Target, a nucleotidyltransferase domain-containing protein from Thermoproteota: MEKVIRERLEELRRALEEARRFAVCASGVFGEVTAVLYGSYARRDFNEWSDIDVLVLVREGALPKNPLERLSTVVKCLLQTPLVEPVILTVEEFRALVRKRNPIAEDVARHGIVLVDDLGVGRALKSYT

Starting antibody Fv: VH: QVQLVQSGAEVKKPGASVKVSCKASGYSITLYYMNWVRQAPGQGLEWMGNIDPSGGSTNYNEKFKNRVTMTRDTSTSTVYMELSSLRSEDTAVYYCARESFFYFAYWGQGTLVTVSS VL: DIVMTQSPDSLAVSLGERATINCKSSQSILWSQYNINLLTWYQQKPGQPPKLLIYWASYRRSGVPDRFSGSGSGTDFTLTISSLQAEDVAVYYCQNGKNNRYTFGGGTKVEIK

A model of the two together, with the target as the first chain:
Amino acid sequence: MEKVIRERLEELRRALEEARRFAVCASGVFGEVTAVLYGSYARRDFNEWSDIDVLVLVREGALPKNPLERLSTVVKCLLQTPLVEPVILTVEEFRALVRKRNPIAEDVARHGIVLVDDLGVGRALKSYT
Amino acid sequence: QVQLVQSGAEVKKPGASVKVSCKASGYSITLYYMNWVRQAPGQGLEWMGNIDPSGGSTNYNEKFKNRVTMTRDTSTSTVYMELSSLRSEDTAVYYCARESFFYFAYWGQGTLVTVSS
Amino acid sequence: DIVMTQSPDSLAVSLGERATINCKSSQSILWSQYNINLLTWYQQKPGQPPKLLIYWASYRRSGVPDRFSGSGSGTDFTLTISSLQAEDVAVYYCQNGKNNRYTFGGGTKVEIK
């Protein structure tokens, strides 16, 4: 029991550290970002197969539309933090998900852990619920 | 959690067409390519093509490019693969697979398509 | 198209022993800009979809046991299972992803000796 609890707390600590390293790296790529840990690590219902889900929000005009080109913007970050699964959106793309009650947006608002909040969107997240 | 749920098994005659659906949940489908891979009974894996769901552009394996059409409906988070002019050799399990960055971390459960005369 | 050749086609390994699977591509699958080999390994058990083990030649997917490792570069790649377990009985496939086009190796069936 105690060993299992200690191991889960340490796994959560490592996941948070990797998520923060990714968020800082992404801030270096885009300048101003809001980065939020979400998903099973943020909800604390993770298992050994869980990815570290990180949402990165950037200003409009900063991202290519093509999914592979979008992911390529952060590939250098992913090489340092390979367990991170990023979702990179403009603020307006995220607002569209909120308007549609998308499960990612609701999970972020309800359980998200703000890692970086240059854009101030992290402070506003609770108003979307 | 990312989940890909495919339409059910189909039995078709030679010359017919089949359209397999793949409904995605747990992510925004416009952010990732969707791939289609098939596997004939007792055989290996064969890539058929992919689609960028944001714009609908496609990239097909040359073997299938005259018979395959991949489409998407972003309002229902669903991608489709249609294979026409079916032959008995097209009997296979058809998988959708979401591409991360040049690898497929998430796969649908597979759809058996049987082509028999 | 880049042809992926796996060897052997099958192998039998005693429990706890090392299993080694080779994969060769007909041309380099290195993405030189980022120094990433676009080589992926999947495990497939009967009646199941393939399951991702290793991406970018050597990066282990979350939840994949440490006994699985990938190595190699350019055209020559290896999947190693350092101590075979009963649950590792499966078919293993390598995959090339260069240029956002995919080809698979023919597969390697791993059995308990």
């Amino acid at each position: 029991m105690e060993k299992v609890i200690r191991e889960r707390l340490e796994e959560l600590r490592r996941a948070l550290e990797e998520a923060r390293r990714f968020a800082v790296c992404a801030s270096g790529v885009f300048g101003e970002v809001t980065a939020v840990l979400y998903g099973s690590y943020a909800r604390r219902d993770f298992n050994e197969w869980s990815d570290i889900d990180v949402l990165v929000l950037v200003r409009e005009g900063a991202l290519p539309k093509n999914p592979l080109e979008r992911l390529s913007t952060v590939v250098k970050c992913l090489l340092q933090t390979p367990l991170v699964e990023p979702v990179i959106l403009t603020v307006e793309e995220f607002r569209a998900l909120v308007r549609k009650r998308n499960p990612i947006a609701e999970d972020v608002a309800r359980h998200g852990i703000v890692l970086v909040d240059d854009l101030g969107v992290g402070r506003a997240l609770k108003s979307y619920t | 959690q990312v989940q890909l749920v495919q339409s059910g098994a189909e039995v078709k005659k030679p010359g017919a067409s089949v359209k397999v659906s793949c409904k995605a949940s747990g992510y925004s489908i416009t952010l990732y390519y969707m791939n289609w891979v098939r596997q004939a009974p007792g055989q290996g894996l064969e890539w058929m093509g992919n689609i960028d769901p944001s714009g609908g552009s496609t990239n097909y394996n040359e073997k299938f490019k005259n018979r395959v059409t991949m489409t998407r409906d972003t309002s229902t988070s669903t991608v489709y693969m249609e294979l026409s002019s079916l032959r008995s050799e097209d009997t296979a399990v058809y998988y959708c697979a979401r591409e991360s960055f040049f690898y497929f971390a998430y796969w649908g459960q597979g759809t058996l398509v049987t082509v028999s005369s | 198209d880049i042809v992926m050749t796996q060897s052997p086609d099958s192998l039998a390994v005693s429990l706890g022993e090392r299993a080694t699977i080779n994969c060769k591509s007909s041309q380099s699958i290195l993405w030189s800009q980022y120094n990433i080999n676009l080589l992926t390994w999947y495990q497939q058990k009967p009646g199941q979809p393939p399951k991702l083990l290793i991406y970018w030649a050597s990066y282990r997917r979350s939840g994949v046991p440490d006994r699985f490792s990938g190595s190699g570069s350019g055209t020559d790649f290896t999947l190693t299972i350092s101590s075979l377990q009963a649950e590792d009985v499966a078919v293993y496939y390598c995959q090339n992803g260069k240029n956002n086009r995919y080809t698979f190796g023919g597969g390697t069936k791993v059995e308990i000796k």

The site centers on a largely nonpolar helical stretch of the target, from Pro67 to Leu79, and a strand from Glu85 to Leu89. The heavy chain covers the strand and the early part of the helix, while the light chain meets its far end and the loop around target Trp49.

Antibody residues are labelled heavy or light and numbered sequentially along each chain. All structures and outcomes here are computed predictions, untested by experiment.

## Round 1: heavy 32 and 102

Heavy Tyr32Ser + heavy Phe102Asn replaces two rings. The tyrosine rests on target Leu71 and hydrogen-bonds to the Pro86 backbone, and the phenylalanine contacts target Leu68. Of the two, the parent sequence and the variant, the better predicted binder is the parent by far. The variant has no reliable pose, plausibly because small polar groups cannot replace the aromatic packing.

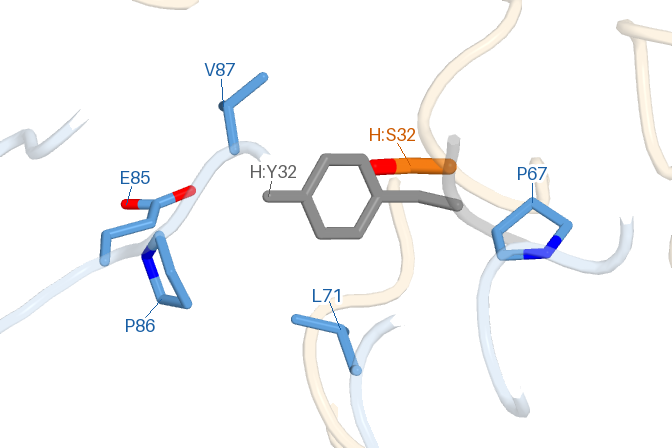
Heavy Tyr32Ser near target Leu71 and Pro86, with the old side chain gray, the new one orange and target residues blue. These views use one predicted model apiece and draw its polar contacts as dashes; a bond that most other predictions lack is treated as absent in the text.

## Round 2: heavy 33

Heavy Tyr33Asp changes a residue that hydrogen-bonds to target Asn66 and lies against Pro67 and Leu68. The variant's predicted binding greatly underperforms the parent sequence. No dependable pose emerges, and the likely cost is placing a charge against a nonpolar patch.

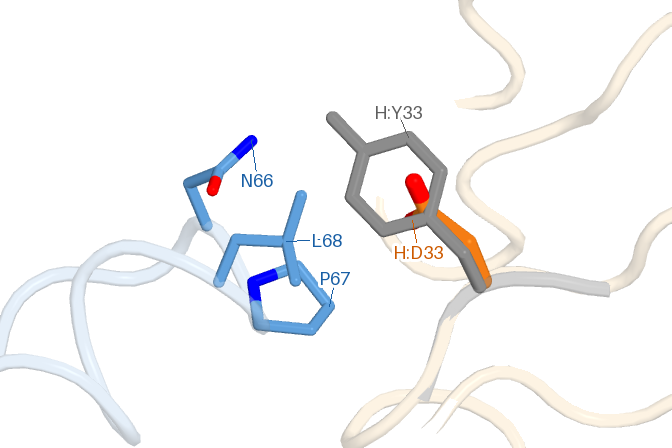
Heavy Tyr33Asp overlaid on the parent pose, with target Asn66, Pro67 and Leu68.

## Round 3: heavy 54 and light 56

Heavy Ser54Val + light Trp56Ile alters a serine grazing target Lys65 and Pro67 and a tryptophan against target Leu79. The flag on this pair is a large predicted affinity loss. The variant cannot be placed confidently. Losing the broad indole surface may matter, but either substitution could be responsible.

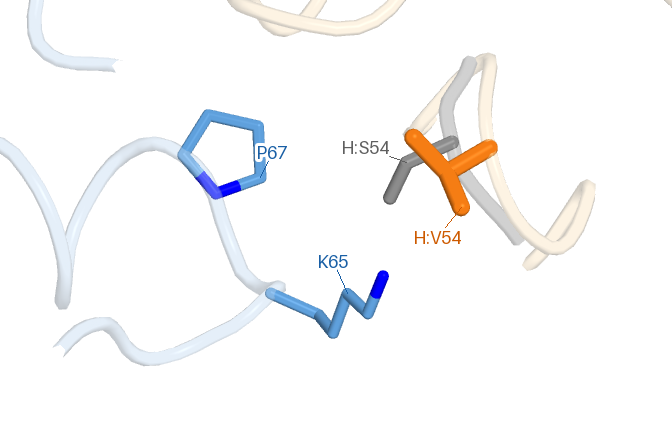
Heavy Ser54Val overlaid on the parent pose, with target Lys65 and Pro67.

## Round 4: heavy 32 and 98

Heavy Tyr32Phe + heavy Arg98His changes the hydrogen-bond partner of target Pro86 and the salt-bridge partner of target Glu85. Between parent sequence and variant, the parent is expected to bind far better. The pose is uncertain, but histidine, shorter and mostly neutral, probably cannot sustain the salt bridge.

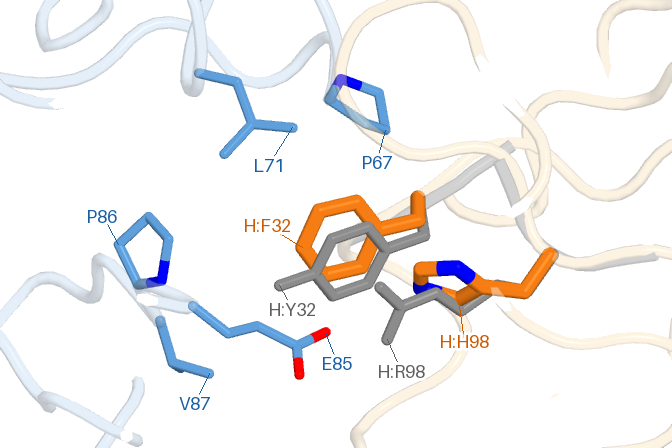
Heavy Tyr32Phe + heavy Arg98His overlaid on the parent pose, with target Glu85 and Pro86.

## Round 5: heavy 33 and light 59

Heavy Tyr33Arg + light Tyr59Arg replaces one tyrosine at target Asn66, Pro67 and Leu68 and another at target Leu79 and Pro82. Modelled binding falls far short of the parent sequence, with no trustworthy pose. Both patches are mostly nonpolar and may accommodate charge poorly.

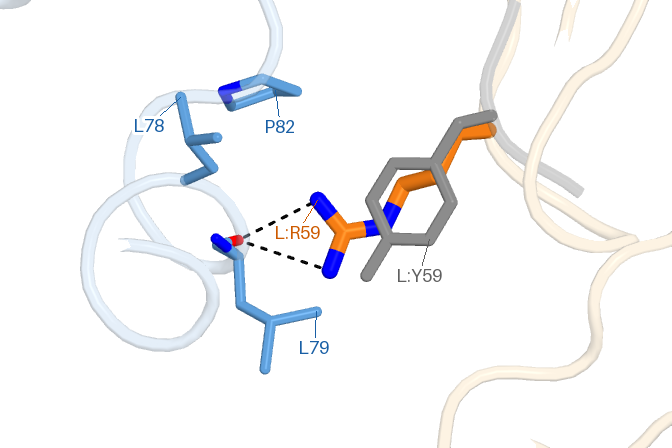
Light Tyr59Arg with target Leu78, Leu79 and Pro82.

## Round 6: heavy 31

Heavy Leu31Phe enlarges a side chain lying on target Val87 and Leu89. The flag here is a predicted affinity gain, and the variant becomes the parent sequence. The ring keeps both contacts and reaches target Leu97. That extra nonpolar coverage apparently outweighs a lost hydrogen bond between heavy Tyr106 and target Glu85.

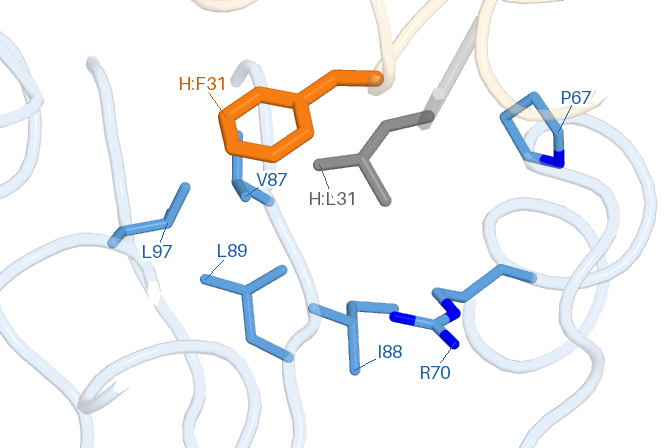
Heavy Leu31Phe with target Val87, Leu89 and Leu97.

## Round 7: light 34 and 100

Light Tyr34Phe + light Asn100Trp changes residues touching target Val75 and Leu68, respectively. Of the two designs, the parent sequence is much the better predicted binder. The variant finds no convincing pose. Tryptophan may crowd the helix, though the missing hydroxyl cannot be excluded as a cause.

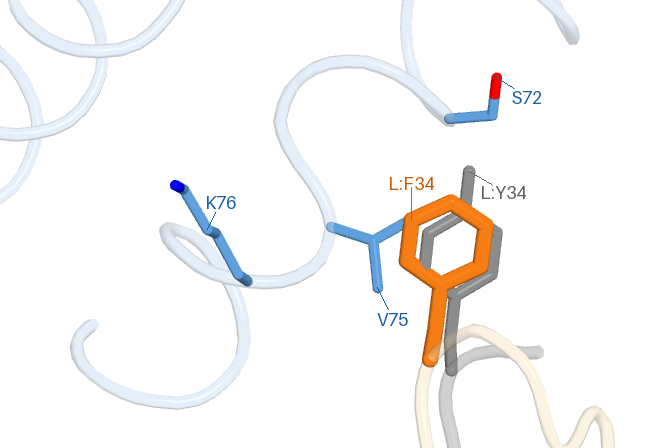
Light Tyr34Phe with target Ser72, Val75 and Lys76.

## Round 8: heavy 28 and light 60

In heavy Ser28Lys + light Arg60Met, the original serine skims target Asn102 and Ile104, and the arginine skims target Leu83. The variant's computed binding heavily underperforms the parent sequence, and its pose is unresolved. Such marginal contacts do not explain the loss, although lysine may be unwelcome beside target Ile104.

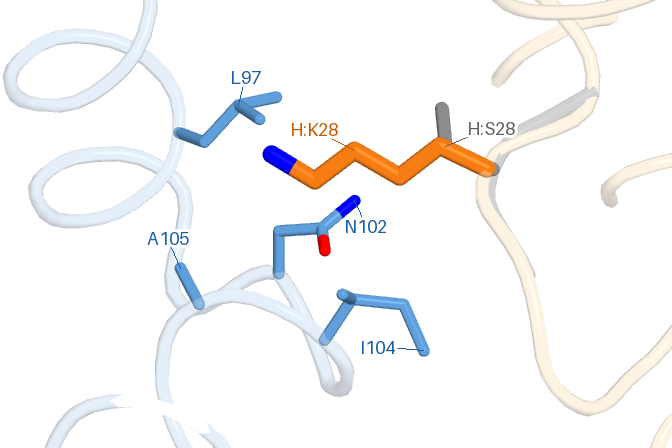
Heavy Ser28Lys overlaid on the parent pose, with target Leu97, Asn102 and Ile104.

## Round 9: heavy 32 and 52

Heavy Tyr32Asp + heavy Asp52Asn replaces the tyrosine engaging target Leu71, Glu85 and the Pro86 backbone, and an aspartate against target Pro67. The pair is flagged for a large predicted drop in affinity. No reliable pose results, but trading a ring for a carboxylate near target Glu85 could both remove packing and add repulsion.

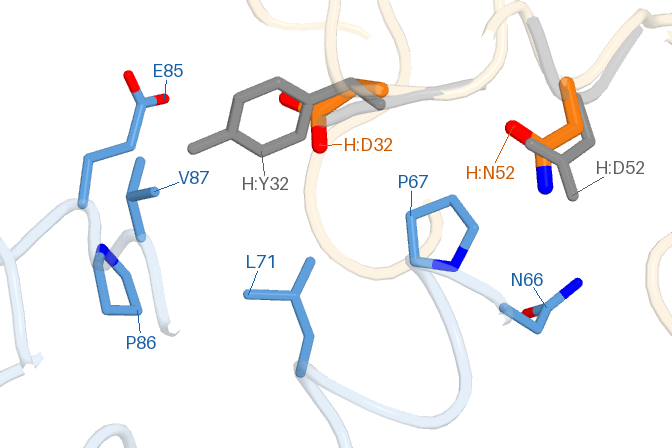
Heavy Tyr32Asp + heavy Asp52Asn overlaid on the parent pose, with target Pro67, Leu71 and Glu85.

## Round 10: light 34 and 62

Light Tyr34Met + light Ser62Met changes a tyrosine on target Val75 and a serine that hydrogen-bonds to the backbone of target Glu48 and Ser50. The stronger predicted binder, by a wide margin, is the parent sequence. The variant's placement is uncertain. Methionine's side chain cannot reproduce the serine's hydrogen bonds, which may contribute.

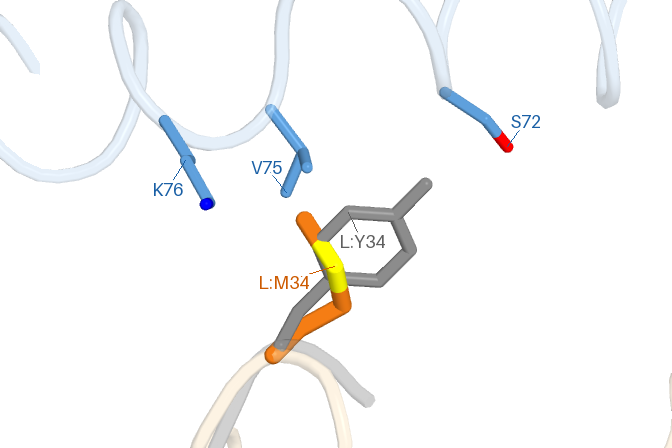
Light Tyr34Met overlaid on the parent pose, with target Val75 and Lys76.

## Round 11: heavy 33 and 101

Heavy Tyr33Leu + heavy Phe101Leu replaces the tyrosine at target Asn66, Pro67 and Leu68 and a phenylalanine spanning target Leu68, Leu71, Ser72 and Val75. The variant's predicted binding outperforms the parent sequence, and both substitutions carry forward.

Heavy Leu33 keeps target Pro67 and Leu68 without the Asn66 hydrogen bond, and heavy Leu101 keeps target Leu71, Ser72 and Val75. Light Trp31 now meets target Ser72 and Val75. Smaller nonpolar side chains may let the helix settle against the light chain, though neither substitution can be credited alone.

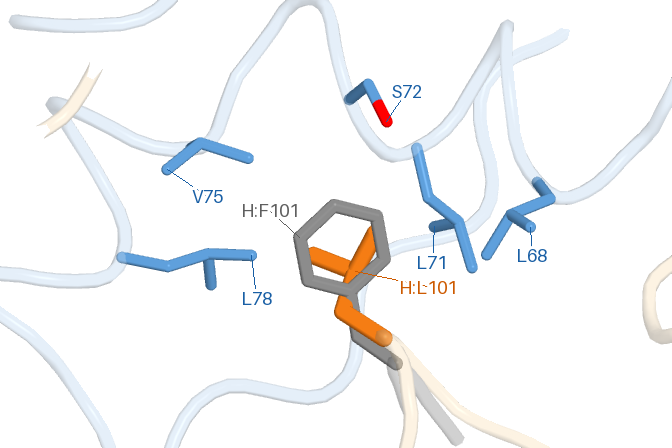
Heavy Phe101Leu with target Leu68, Leu71, Ser72 and Val75.

## Round 12: heavy 28 and 99

Heavy Ser28Phe + heavy Glu99Gln alters two residues in glancing contact, the first with target Asn102 and Ile104, the second with target Leu68. The flag is an expected affinity gain, and both join the parent sequence.

Heavy Phe28 nestles among target Tyr38, Val87, Leu97, Ile104 and Ala105, while heavy Phe31 picks up target Arg70 and Glu93. Heavy Gln99 stays peripheral. Filling the hydrophobic patch is a plausible explanation, but removing the glutamate's charge may also help.

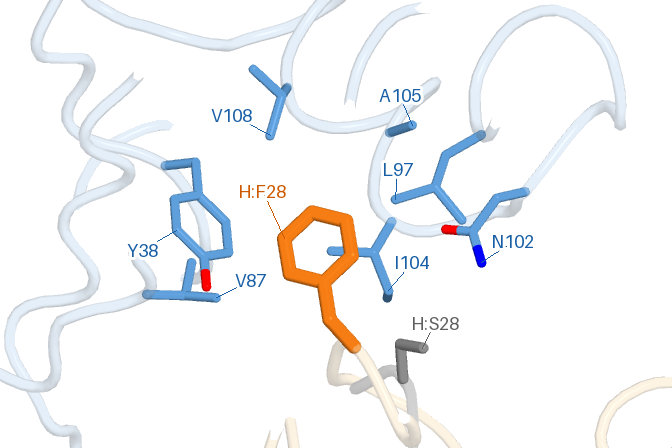
Heavy Ser28Phe with target Tyr38, Val87, Leu97, Ile104 and Ala105.

## Round 13: heavy 100 and light 34

Heavy Ser100Gly + light Tyr34His changes a serine brushing target Leu68, Leu71 and Glu85 and a tyrosine on target Val75 and Lys76. Of parent sequence and variant, neither is the better predicted binder, so the parent stays. The histidine retains only target Val75. Heavy Tyr32 loses a hydrogen bond to target Glu85, and heavy Leu101 leaves target Val75, suggesting that these contacts are dispensable here.

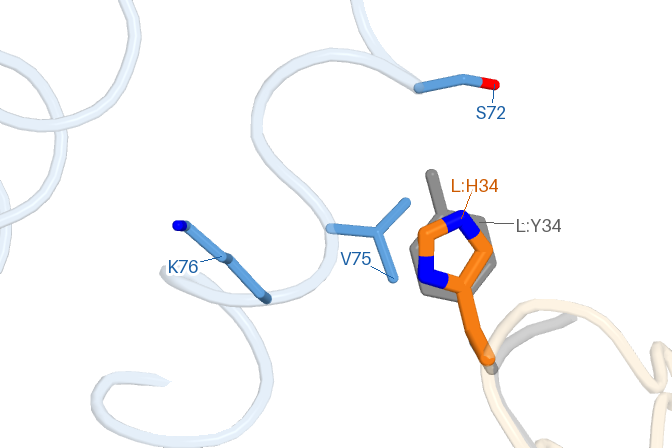
Light Tyr34His with target Ser72, Val75 and Lys76.

## Round 14: heavy 31 and 32

Heavy Phe31Leu + heavy Tyr32Phe changes the ring on target Arg70, Val87, Leu89 and Glu93, and the tyrosine that touches target Leu71 and hydrogen-bonds to Glu85 and Pro86. Predicted binding parallels the parent sequence, which is retained.

Heavy Leu31 gives up target Glu93, and heavy Phe32 lies against target Leu71, Glu85 and Val87 without hydrogen bonds. With heavy Phe28 covering target Leu97, a ring at heavy 31 may matter less. Tolerance of heavy Phe32 also casts suspicion on heavy Arg98His in round 4, although the backgrounds differ.

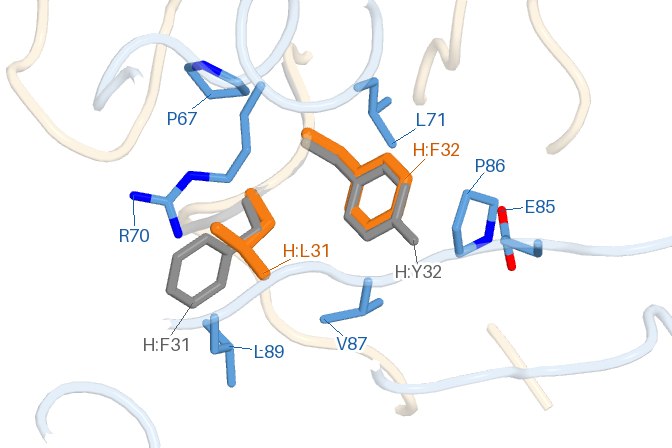
Heavy Phe31Leu + heavy Tyr32Phe with target Leu71, Glu85, Val87 and Leu89.

## Round 15: heavy 31 and 52

Heavy Phe31Asn + heavy Asp52Asn replaces the same ring over target Val87 and Leu89 and the aspartate at target Pro67. The flag is a predicted no-op for affinity, and neither is kept. Heavy Asn31 only grazes the strand, heavy Asn52 still meets target Pro67, and heavy Tyr32 gains target Val87. Neighboring rings may compensate for the lost packing.

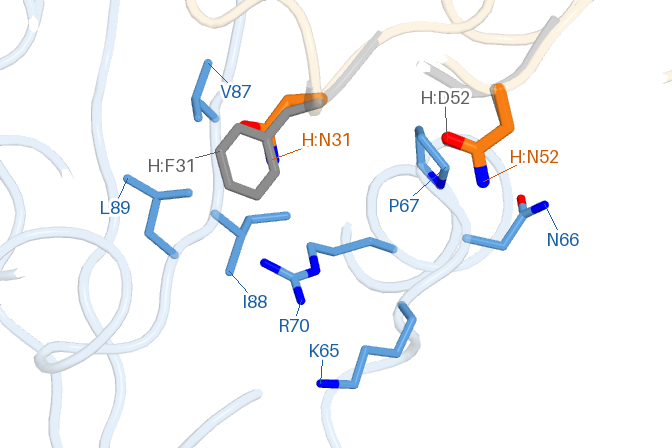
Heavy Phe31Asn + heavy Asp52Asn with target Pro67, Arg70, Val87 and Leu89.

## Round 16: heavy 100

Heavy Ser100Thr adds a methyl group to a residue at the fringe of target Leu68, Leu71 and Glu85. Neither design is expected to bind better, and the parent sequence stands. The threonine hydrogen-bonds to target Glu85, and light Tyr34 to the backbone of target Ser72. These bonds may merely repay the cost of displacing water.

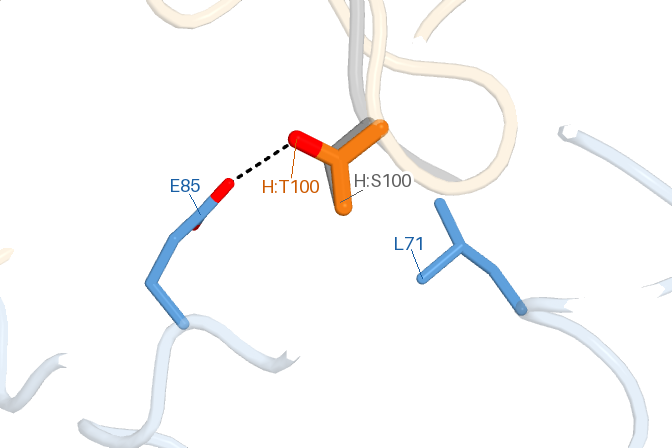
Heavy Ser100Thr with target Leu71 and Glu85.

## Round 17: heavy 33

Heavy Leu33Met changes a side chain resting on target Pro67. The variant's modelled binding roughly matches the parent sequence, so it is not adopted. Methionine keeps that contact, and heavy Asp52 gains a hydrogen bond to target Asn66. Either nonpolar side chain seems adequate.

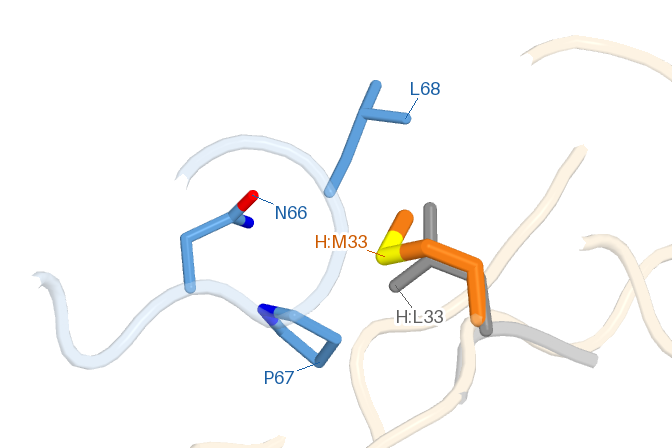
Heavy Leu33Met with target Asn66, Pro67 and Leu68.

## The resulting design

The best design comes from round 12 and is predicted to bind far better than the start. It carries heavy Ser28Phe + Leu31Phe + Tyr33Leu + Glu99Gln + Phe101Leu, with the light chain unchanged.

Final sequence: VH: QVQLVQSGAEVKKPGASVKVSCKASGYFITFYLMNWVRQAPGQGLEWMGNIDPSGGSTNYNEKFKNRVTMTRDTSTSTVYMELSSLRSEDTAVYYCARQSLFYFAYWGQGTLVTVSS VL: DIVMTQSPDSLAVSLGERATINCKSSQSILWSQYNINLLTWYQQKPGQPPKLLIYWASYRRSGVPDRFSGSGSGTDFTLTISSLQAEDVAVYYCQNGKNNRYTFGGGTKVEIK

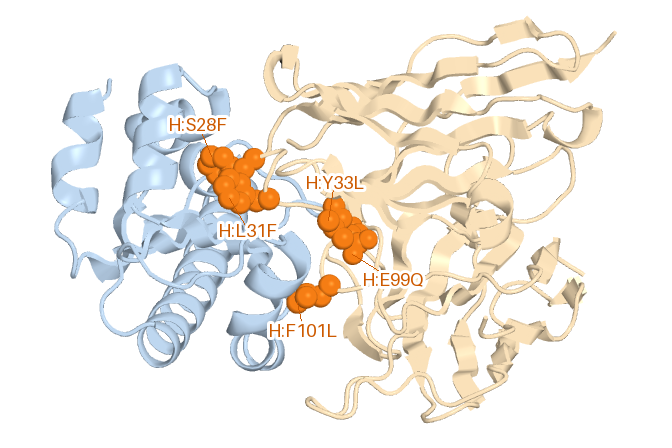
The final complex, with the target pale blue, the antibody pale orange and side chains that differ from the start as orange spheres.

The predictions favor broad nonpolar coverage of this target. That means phenylalanine at heavy 28 against the patch around target Leu97 and Ile104, an aromatic ring at heavy 32, leucine or methionine at heavy 33 on target Pro67, and leucine at heavy 101 along the helix. Phenylalanine helps at heavy 31 initially, but appears replaceable in designs carrying heavy Phe28.

Heavy Arg98, paired with target Glu85, is prudent to keep, as are heavy Phe102 on target Leu68 and light Trp56, Tyr59, Ser62 and Asn100, although each is changed only alongside another substitution. The predictions disfavor charge at heavy 33 and, less certainly, lysine at heavy 28 or small polar residues at heavy 32. Extra hydrogen bonds alone bring no predicted gain, whereas every improvement comes with new nonpolar packing.